# Reading an antibody interface on receptor-like protein kinase 2

The target is a segment of receptor-like protein kinase 2, a plant protein. The site is a largely helical surface with exposed loops, and the binder is an antibody Fv with a heavy chain (HC) and a light chain (LC).

Target sequence: MAAGNVYSFGVILLELLTGKPAVTDGMELVKWVLSNPTNQDYILDFNVSRTSEAIRNHMLAILNIALVCVSTSPEARPTMKSVLEMLLNTR

Starting antibody: VH: QVQLQQSGPELVRPGVSVKISCKGSGYTFTDDFMHWVKQSHAESLEWIGVIYPGNGNTNYNQKFKDKATMTVDISSSTAYLELARLTSEDSAIYYCARAGNILGSLHYWGQGTLVTVSS VL: DIVMTQTPKFLLVSAGDKVTITCKASQSVLGILTWYQQKPGQSPKLLIYYASLQFTGVPDRFTGSGYGTDFTFTISTVQAEDLAVYFCQQYSRGRATFGGGTKVEIK

This is the structural model for those sequences.
């Protein structure tokens, strides 16, 4: 289903943003991300954390797109077309 | 299929506490965030807070930090809102609402619980 | 707290009119902006999330746009059944705030 494809894309975005593999357990990665809802810097575990505020805000915008993609409710997930539009609009 | 069933109306005296329930069905209770929202009149929605049943973590609106307590009972798939030291300002409809993601969009709402604090 | 300023507070329109409602955030909420409809006697219903995504079952006439601080909700061709109060809501840093609501009435 298209909703399942969006979820998988969201997991890939989370892997890239966190540096953590989904291969351990894709549901575990999503749950790990959810455990830190108010500290997005902690979630973005790359050596570039604490660089410019603009870079961090850009990565946070992409994180938010990933989080909507991994919505537990399939009806709350965007289409892939919408995901691409949202990614293009992060400036 | 997703259903949030709230407890019935409460008519209470000032100074007491009330505890409102919200039973979730049609989904895995520990997967989604549960939010509480107060409606004092038709054009006034106020967010009370959020609880994640998966680990019990909460985040409260500062305004309600000393008024409201959110808890969950995982075994019965039920969320609770307790309101302390009630005054007439607490008279309102209280909603539970489920977000299907961390981003706080409230996809499913309970029917509301009317709380009336009599003088 | 992030303050959401929603305008207008009240609209009286004819069926078929275009309705436009705006919300302005006191600081950036990126794209995390939701629009709700509350018909008389009902619980709120989600129409638009993440600024522009329609929720399941929402008619095409309801759209949203914006990013950052300035957001717009539109009913392209208002119907009699669209009589309701409309609310925007932001969610950032684990906290939500609602706009003050817009009552839409049909003459």
């Amino acid at each position: 289903m298209a909703a399942g494809n969006v979820y998988s894309f969201g997991v890939i975005l989370l892997e890239l943003l966190t540096g953590k593999p989904a291969v351990t357990d894709g549901m575990e990665l999503v749950k790990w991300v959810l455990s830190n809802p108010t500290n997005q810097d902690y979630i973005l575990d790359f050596n570039v954390s604490r660089t410019s505020e603009a870079i961090r805000n850009h990565m946070l915008a992409i994180l938010n797109i990933a989080l909507v993609c991994v919505s537990t409710s399939p009806e709350a997930r965007p289409t892939m077309k919408s995901v691409l539009e949202m990614l293009l609009n992060t400036r | 299929q997703v259903q949030l069933q709230q407890s019935g109306p409460e008519l209470v005296r000032p100074g007491v506490s009330v505890k409102i329930s919200c039973k979730g069905s049609g989904y895995t209770f520990t997967d989604d965030f549960m939010h509480w929202v107060k409606q004092s009149h038709a054009e006034s929605l106020e967010w009370i807070g959020v609880i994640y049943p998966g680990n019990g973590n909460t985040n409260y609106n500062q305004k309600f930090k000393d008024k409201a307590t959110m808890t969950v009972d995982i075994s019965s798939s039920t969320a609770y809102l307790e309101l302390a030291r009630l005054t007439s300002e607490d008279s309102a409809i209280y909603y539970c609402a489920r977000a299907g993601n961390i981003l706080g969009s409230l996809h499913y709402w309970g029917q509301g619980t009317l709380v009336t604090v009599s003088s | 707290d992030i303050v959401m300023t929603q305008t207008p507070k009240f609209l009286l329109v004819s069926a078929g009119d275009k309705v436009t409602i705006t919300c302005k955030a006191s600081q950036s909420v990126l794209g995390i902006l939701t629009w709700y409809q509350q018909k008389p006697g009902q619980s709120p219903k989600l129409l638009i999330y993440y600024a522009s995504l329609q929720f399941t079952g929402v008619p095409d006439r309801f759209t949203g746009s914006g990013y950052g601080t300035d957001f717009t909700f539109t009913i392209s061709t208002v119907q009699a059944e669209d009589l309701a109060v409309y609310f925007c809501q932001q969610y950032s840093r684990g906290r939500a705030t609602f706009g003050g609501g817009t009552k839409v009435e049909i003459k």

Every structure and binding outcome here comes from computation, and none from measurement. Numbering runs sequentially along each chain, without antibody insertion codes. Binder residues carry HC or LC, and unlabelled residues are the target's.

At the start, HC CDR3 lies against L34, N64 and L67 and hydrogen-bonds to T72 and S73, while the LC covers L60, I65, V68 and M86. Each round mutates the parent, the best design so far.

## Round 1

Problem: How would predicted binding shift with HC G100→R?

Solution: It would likely weaken. HC G100, in CDR3, makes a backbone-to-backbone hydrogen bond with T72. With arginine, the complex cannot be placed reliably. A long, charged side chain may fit poorly where the backbones come so close. The parent stays.

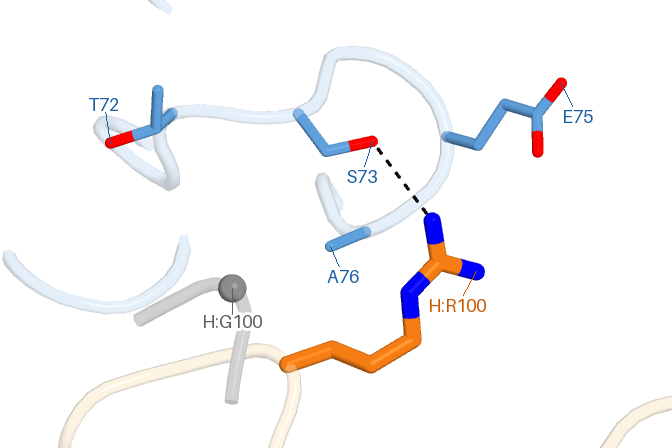
HC G100→R near T72, S73, E75 and A76, with the old side chain gray, the new one orange and target residues blue. In every panel, a dashed line is a polar contact in that particular model; only those that persist from model to model count as bonds in the text.

## Round 2

Problem: Is predicted binding impaired by HC N55→D with LC F55→M?

Solution: Yes, severely. In the parent, HC N55 in CDR2 grazes S35, and LC F55 in CDR2 rests against E75. The variant has no dependable modelled arrangement. The added charge or the lost aromatic ring could be responsible, and the pair is dropped.

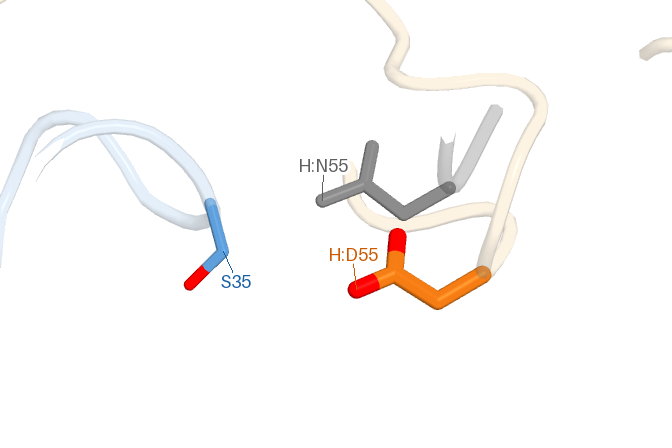
HC N55→D beside S35.

## Round 3

Problem: In what direction, if any, would HC F33→Y with LC T56→V move predicted binding?

Solution: Upward. HC F33, in CDR1, leans on L34. Tyrosine keeps that contact, reaches P37 and hydrogen-bonds to the L34 backbone, as its added hydroxyl allows. In LC CDR2, valine settles against E75, which threonine only brushes. Either change could help, and both enter the new parent.

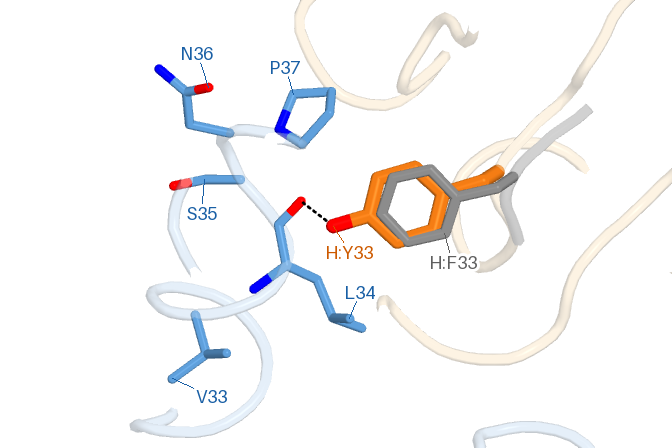
HC F33→Y beside the target stretch from V33 to P37.

## Round 4

Problem: Is HC Y33→K with LC R93→V a predicted improvement or regression?

Solution: A large regression. Lysine gives up the ring that covers L34 and P37 and the hydroxyl that meets the L34 backbone. LC R93, in CDR3, lies against D41 and bonds to it through its backbone, though it also sits near the like-charged R56. The variant cannot be positioned with confidence, so the blame stays undivided. Neither mutation is kept.

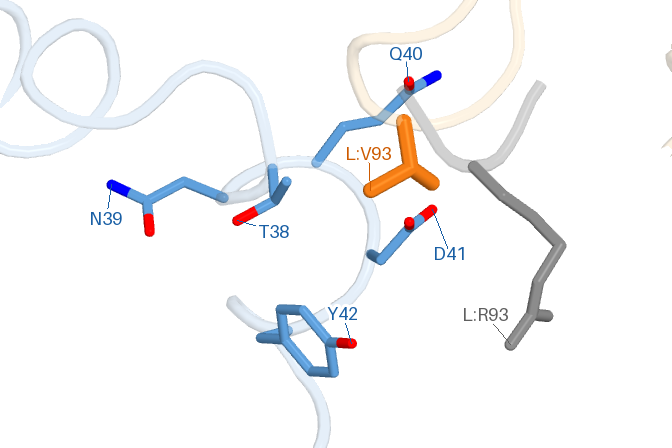
LC R93→V, laid onto the parent's pose, near T38, Q40 and D41.

## Round 5

Problem: Would HC N55→E be a gain or a loss for predicted binding?

Solution: A heavy loss. In this parent, HC N55 hydrogen-bonds to the S35 backbone, whereas glutamate hardly reaches S35. An amide can donate a hydrogen bond to a backbone carbonyl and a carboxylate cannot, which may also explain the aspartate result in round 2. Asparagine stays.

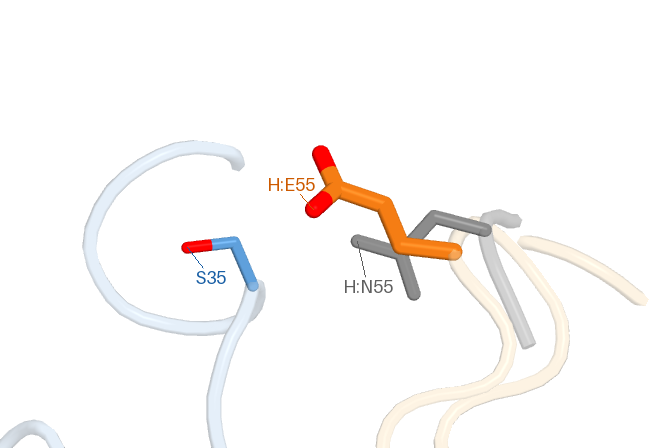
HC N55→E beside S35.

## Round 6

Problem: Would HC N57→L with HC N59→I be expected to bind better or worse than the parent?

Solution: Worse. Both positions lie in CDR2. Leucine trades a hydrogen bond to the S35 backbone for contact with N36 and P37, and isoleucine touches P37 where asparagine touches T38. Nonpolar contact apparently fails to repay what this polar edge loses. Both asparagines remain.

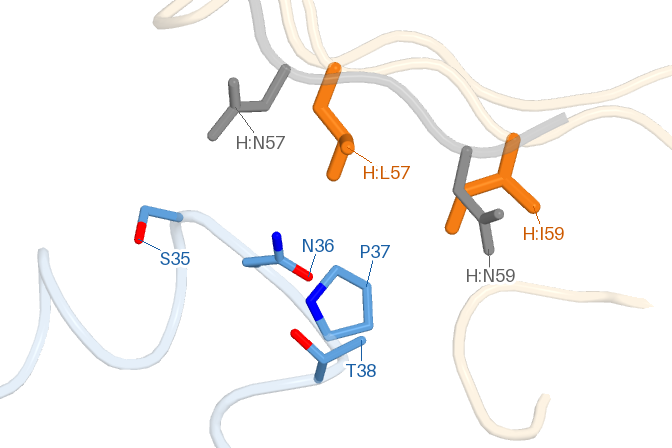
HC N57→L and HC N59→I along S35, N36, P37 and T38.

## Round 7

Problem: How would predicted binding shift with HC N57→D and LC Y50→R?

Solution: It would likely weaken sharply. Aspartate removes the amide that bonds to the S35 backbone. In LC CDR2, arginine replaces a ring lying on N64 and M86, putting a charge by a partly nonpolar patch. No trustworthy structure emerges to separate these possible causes, and the parent stands.

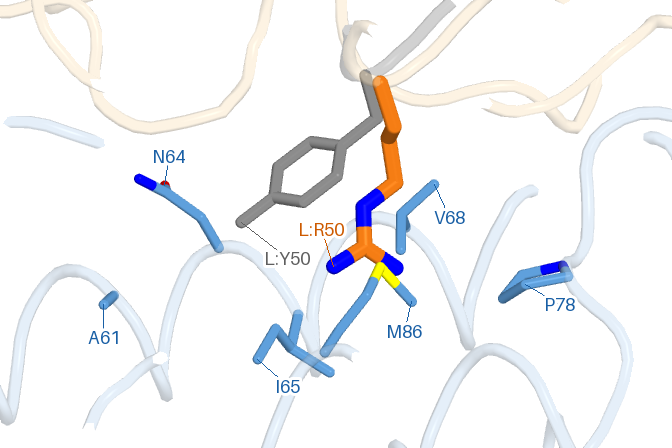
LC Y50→R, laid onto the parent's pose, near N64, I65, V68 and M86.

## Round 8

Problem: Is predicted binding impaired by HC S105→N?

Solution: Not at all; it is enhanced. Neither residue at this CDR3 position touches the target consistently. Elsewhere, LC L30 gains contact with A61, and HC I102 loses V33. The contacts do not explain the gain, although a change in loop shape is plausible. HC N105 joins the parent.

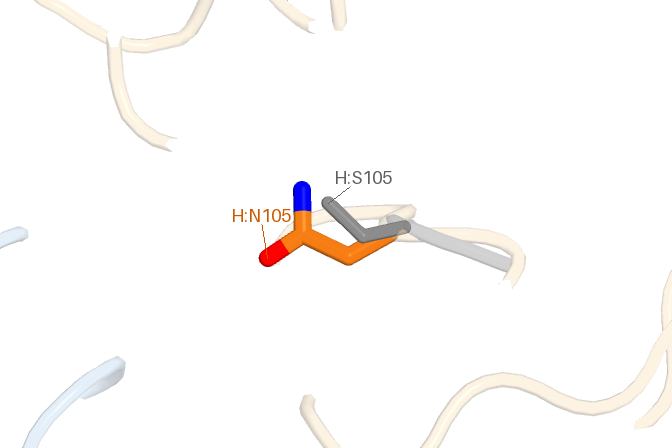
HC S105→N, with no target residue close enough to draw.

## Round 9

Problem: In what direction, if any, would LC L30→S with LC R93→G move predicted binding?

Solution: Downward. Serine in CDR1 gains a hydrogen bond to N64 but gives up leucine's cover of L60 and A61. LC R93 forms a salt bridge with D41 in this parent, while glycine lets go of D41 and only skims T38 and Q40. HC CDR3 also shifts, gaining Q40 and losing S71 and P37 contacts. The pair is discarded.

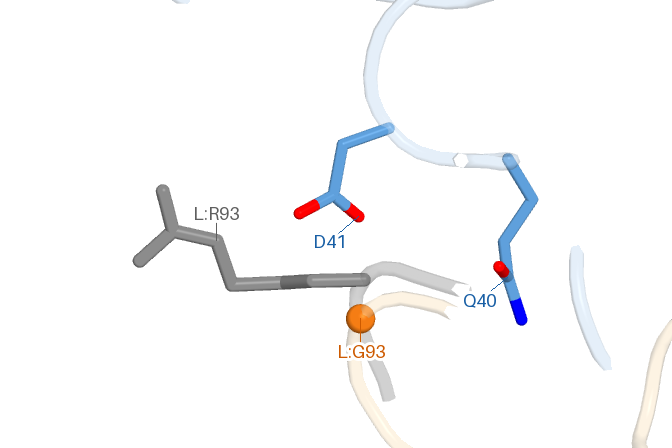
LC R93→G near Q40 and D41.

## Round 10

Problem: Is HC L103→T with LC F55→E a predicted improvement or regression?

Solution: A regression. HC L103, in CDR3, spans Q40, N64, L67 and V68, and the shorter threonine retains only L67. LC F55 covers E75 and A76, whereas glutamate scarcely meets E75, whose charge it shares. LC Y49 and LC Y50 lose contacts too. Reduced burial and repulsion are both plausible causes, and the parent is unchanged.

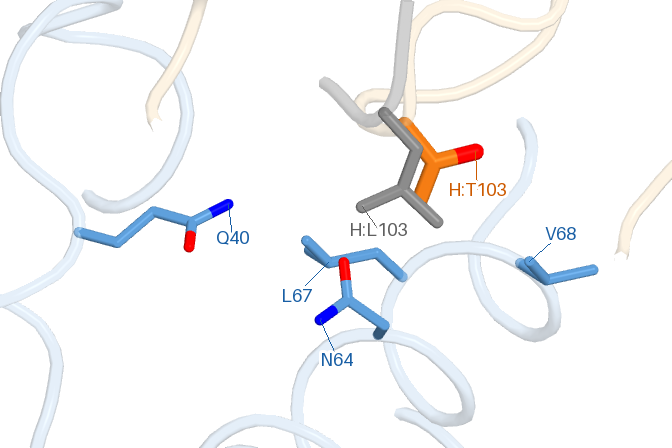
HC L103→T among Q40, N64, L67 and V68.

## Round 11

Problem: Would LC R93→G alone be a gain or a loss for predicted binding?

Solution: A loss. The salt bridge, backbone hydrogen bond and close fit with D41 all disappear, leaving a faint touch on T38, and LC L30 slips off A61. This isolates part of round 9: removing the arginine is enough to hurt, probably because it holds D41. Arginine stays.

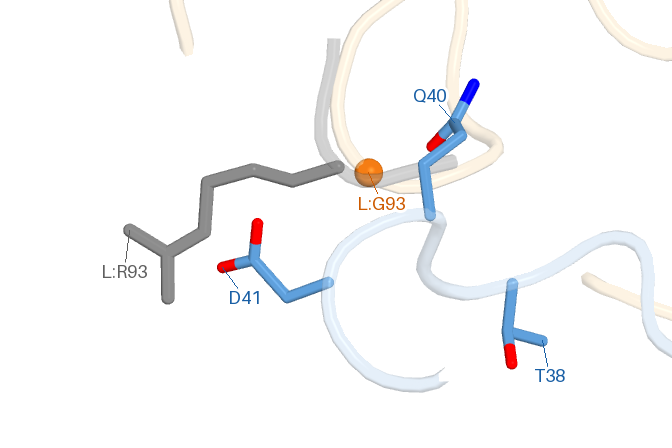
LC R93→G near T38, Q40 and D41.

## Round 12

Problem: Would HC N59→Y be expected to bind better or worse than the parent?

Solution: Worse. Tyrosine touches T38 just as asparagine does, so the extra bulk finds no new partner. Meanwhile, LC R93 loses its salt bridge and side-chain contact with D41. The ring may be disturbing the neighboring part of the interface, and it is not kept.

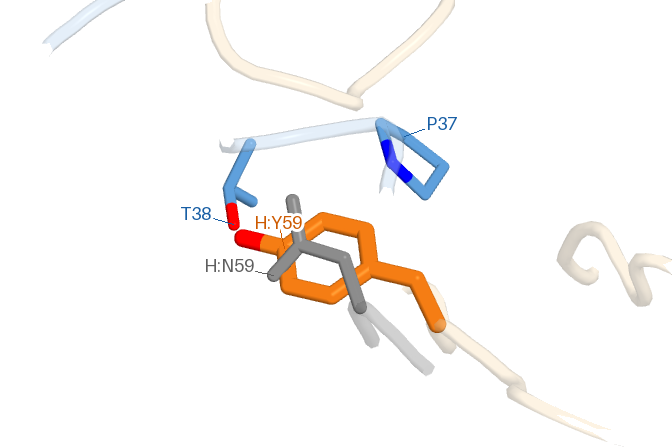
HC N59→Y beside P37 and T38.

## Round 13

Problem: How would predicted binding shift with HC Y33→F and LC V56→T?

Solution: It would likely weaken. These mutations reverse round 3. Phenylalanine still covers L34 and P37 but cannot hydrogen-bond to the L34 backbone. Threonine exchanges valine's snug contact with E75 for a bond to its backbone, and the salt bridge from LC R93 to D41 lapses. Tyrosine and valine stay, their separate contributions unresolved.

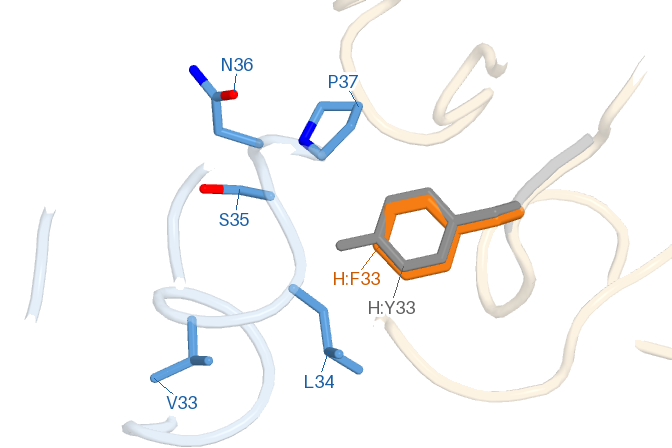
HC Y33→F beside the target stretch from V33 to P37.

## Round 14

Problem: Is predicted binding impaired by HC D31→Q with LC V56→R?

Solution: No, it is roughly preserved. In HC CDR1, glutamine swaps aspartate's salt bridge with K31 for hydrogen bonds and contact with T72. Arginine rests on E75 much as valine does. HC D32 and HC G100 gain bonds to S73, while contacts with L34, A76 and P78 are lost elsewhere. The changes seem to cancel, and the parent is retained.

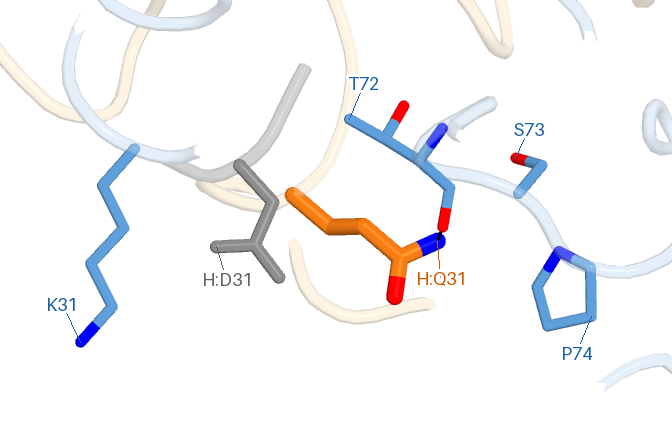
HC D31→Q near K31, T72, S73 and P74.

## Round 15

Problem: In what direction, if any, would HC G100→D move predicted binding?

Solution: Downward. Aspartate keeps glycine's backbone bonds with T72, presses against that residue and adds hydrogen bonds to S73. The richer contacts do not account for the decline. One possibility is that stripping water from a charged group costs more than the new bonds return. Glycine remains in the parent.

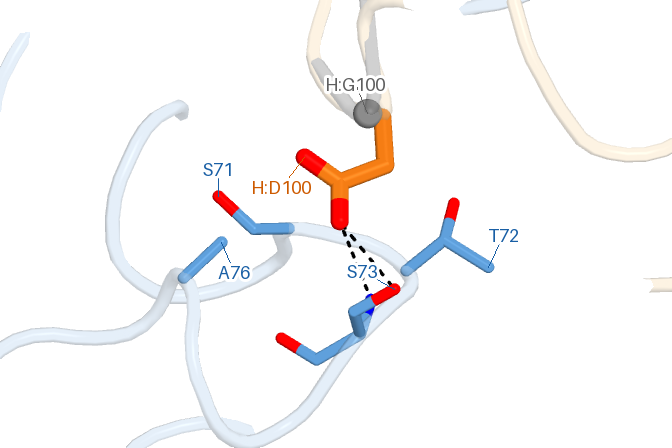
HC G100→D near S71, T72, S73 and A76.

## Round 16

Problem: Is HC G100→S with LC L33→V a predicted improvement or regression?

Solution: An improvement. Serine preserves the backbone bonds with T72, then nestles against S73 and hydrogen-bonds to it. Being small and neutral, it may avoid the costs suspected for arginine and aspartate. LC position 33, in CDR1, has no steady hold on the target before or after, yet LC L30 loses A61 and LC Y49 loses A76. Valine could act indirectly, so the credit belongs to the pair, and both are kept.

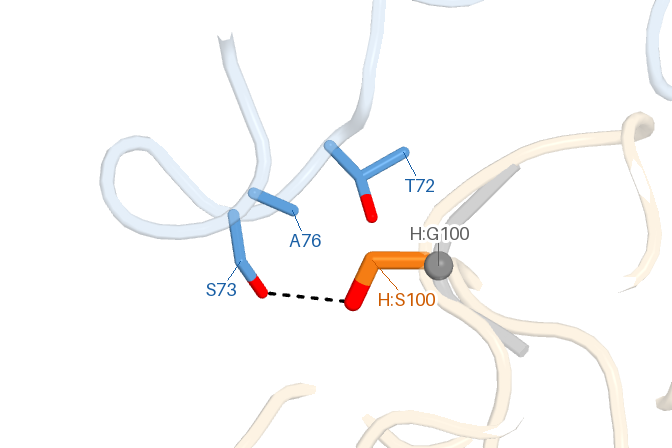
HC G100→S near T72, S73 and A76.

## What the target wants

The round 16 design is the best overall, with a confidently modelled interface and predicted binding far better than at the start. It carries HC F33→Y, HC G100→S, HC S105→N, LC L33→V and LC T56→V.

Final antibody: VH: QVQLQQSGPELVRPGVSVKISCKGSGYTFTDDYMHWVKQSHAESLEWIGVIYPGNGNTNYNQKFKDKATMTVDISSSTAYLELARLTSEDSAIYYCARASNILGNLHYWGQGTLVTVSS VL: DIVMTQTPKFLLVSAGDKVTITCKASQSVLGIVTWYQQKPGQSPKLLIYYASLQFVGVPDRFTGSGYGTDFTFTISTVQAEDLAVYFCQQYSRGRATFGGGTKVEIK

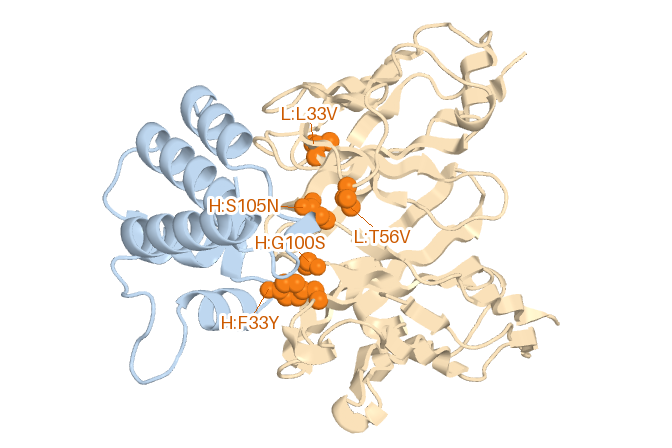
The final complex, with the target pale blue, the binder pale orange and side chains that differ from the start as orange spheres.

The predictions favor a nonpolar center. HC I102 and HC L103 bring aliphatic bulk to L34, L67 and V68, LC Y50 lays a ring across I65 and M86, and LC L30 covers L60. LC F55 and LC V56 lie against E75.

Around that center, they favor neutral hydrogen bond donors: HC Y33 for the L34 backbone, and HC N55 and HC N57 for the S35 backbone. The T72–S73 loop appears to suit a small, uncharged residue such as HC S100, and D41 suits LC R93. HC N105 helps without steady contact.

The predictions disfavor charge at HC 100, acids facing S35, a bulky ring at HC 59 and glycine at LC 93. Paired mutations also caution against replacing the central rings and leucines with polar residues. Added contacts alone do not ensure better predicted binding.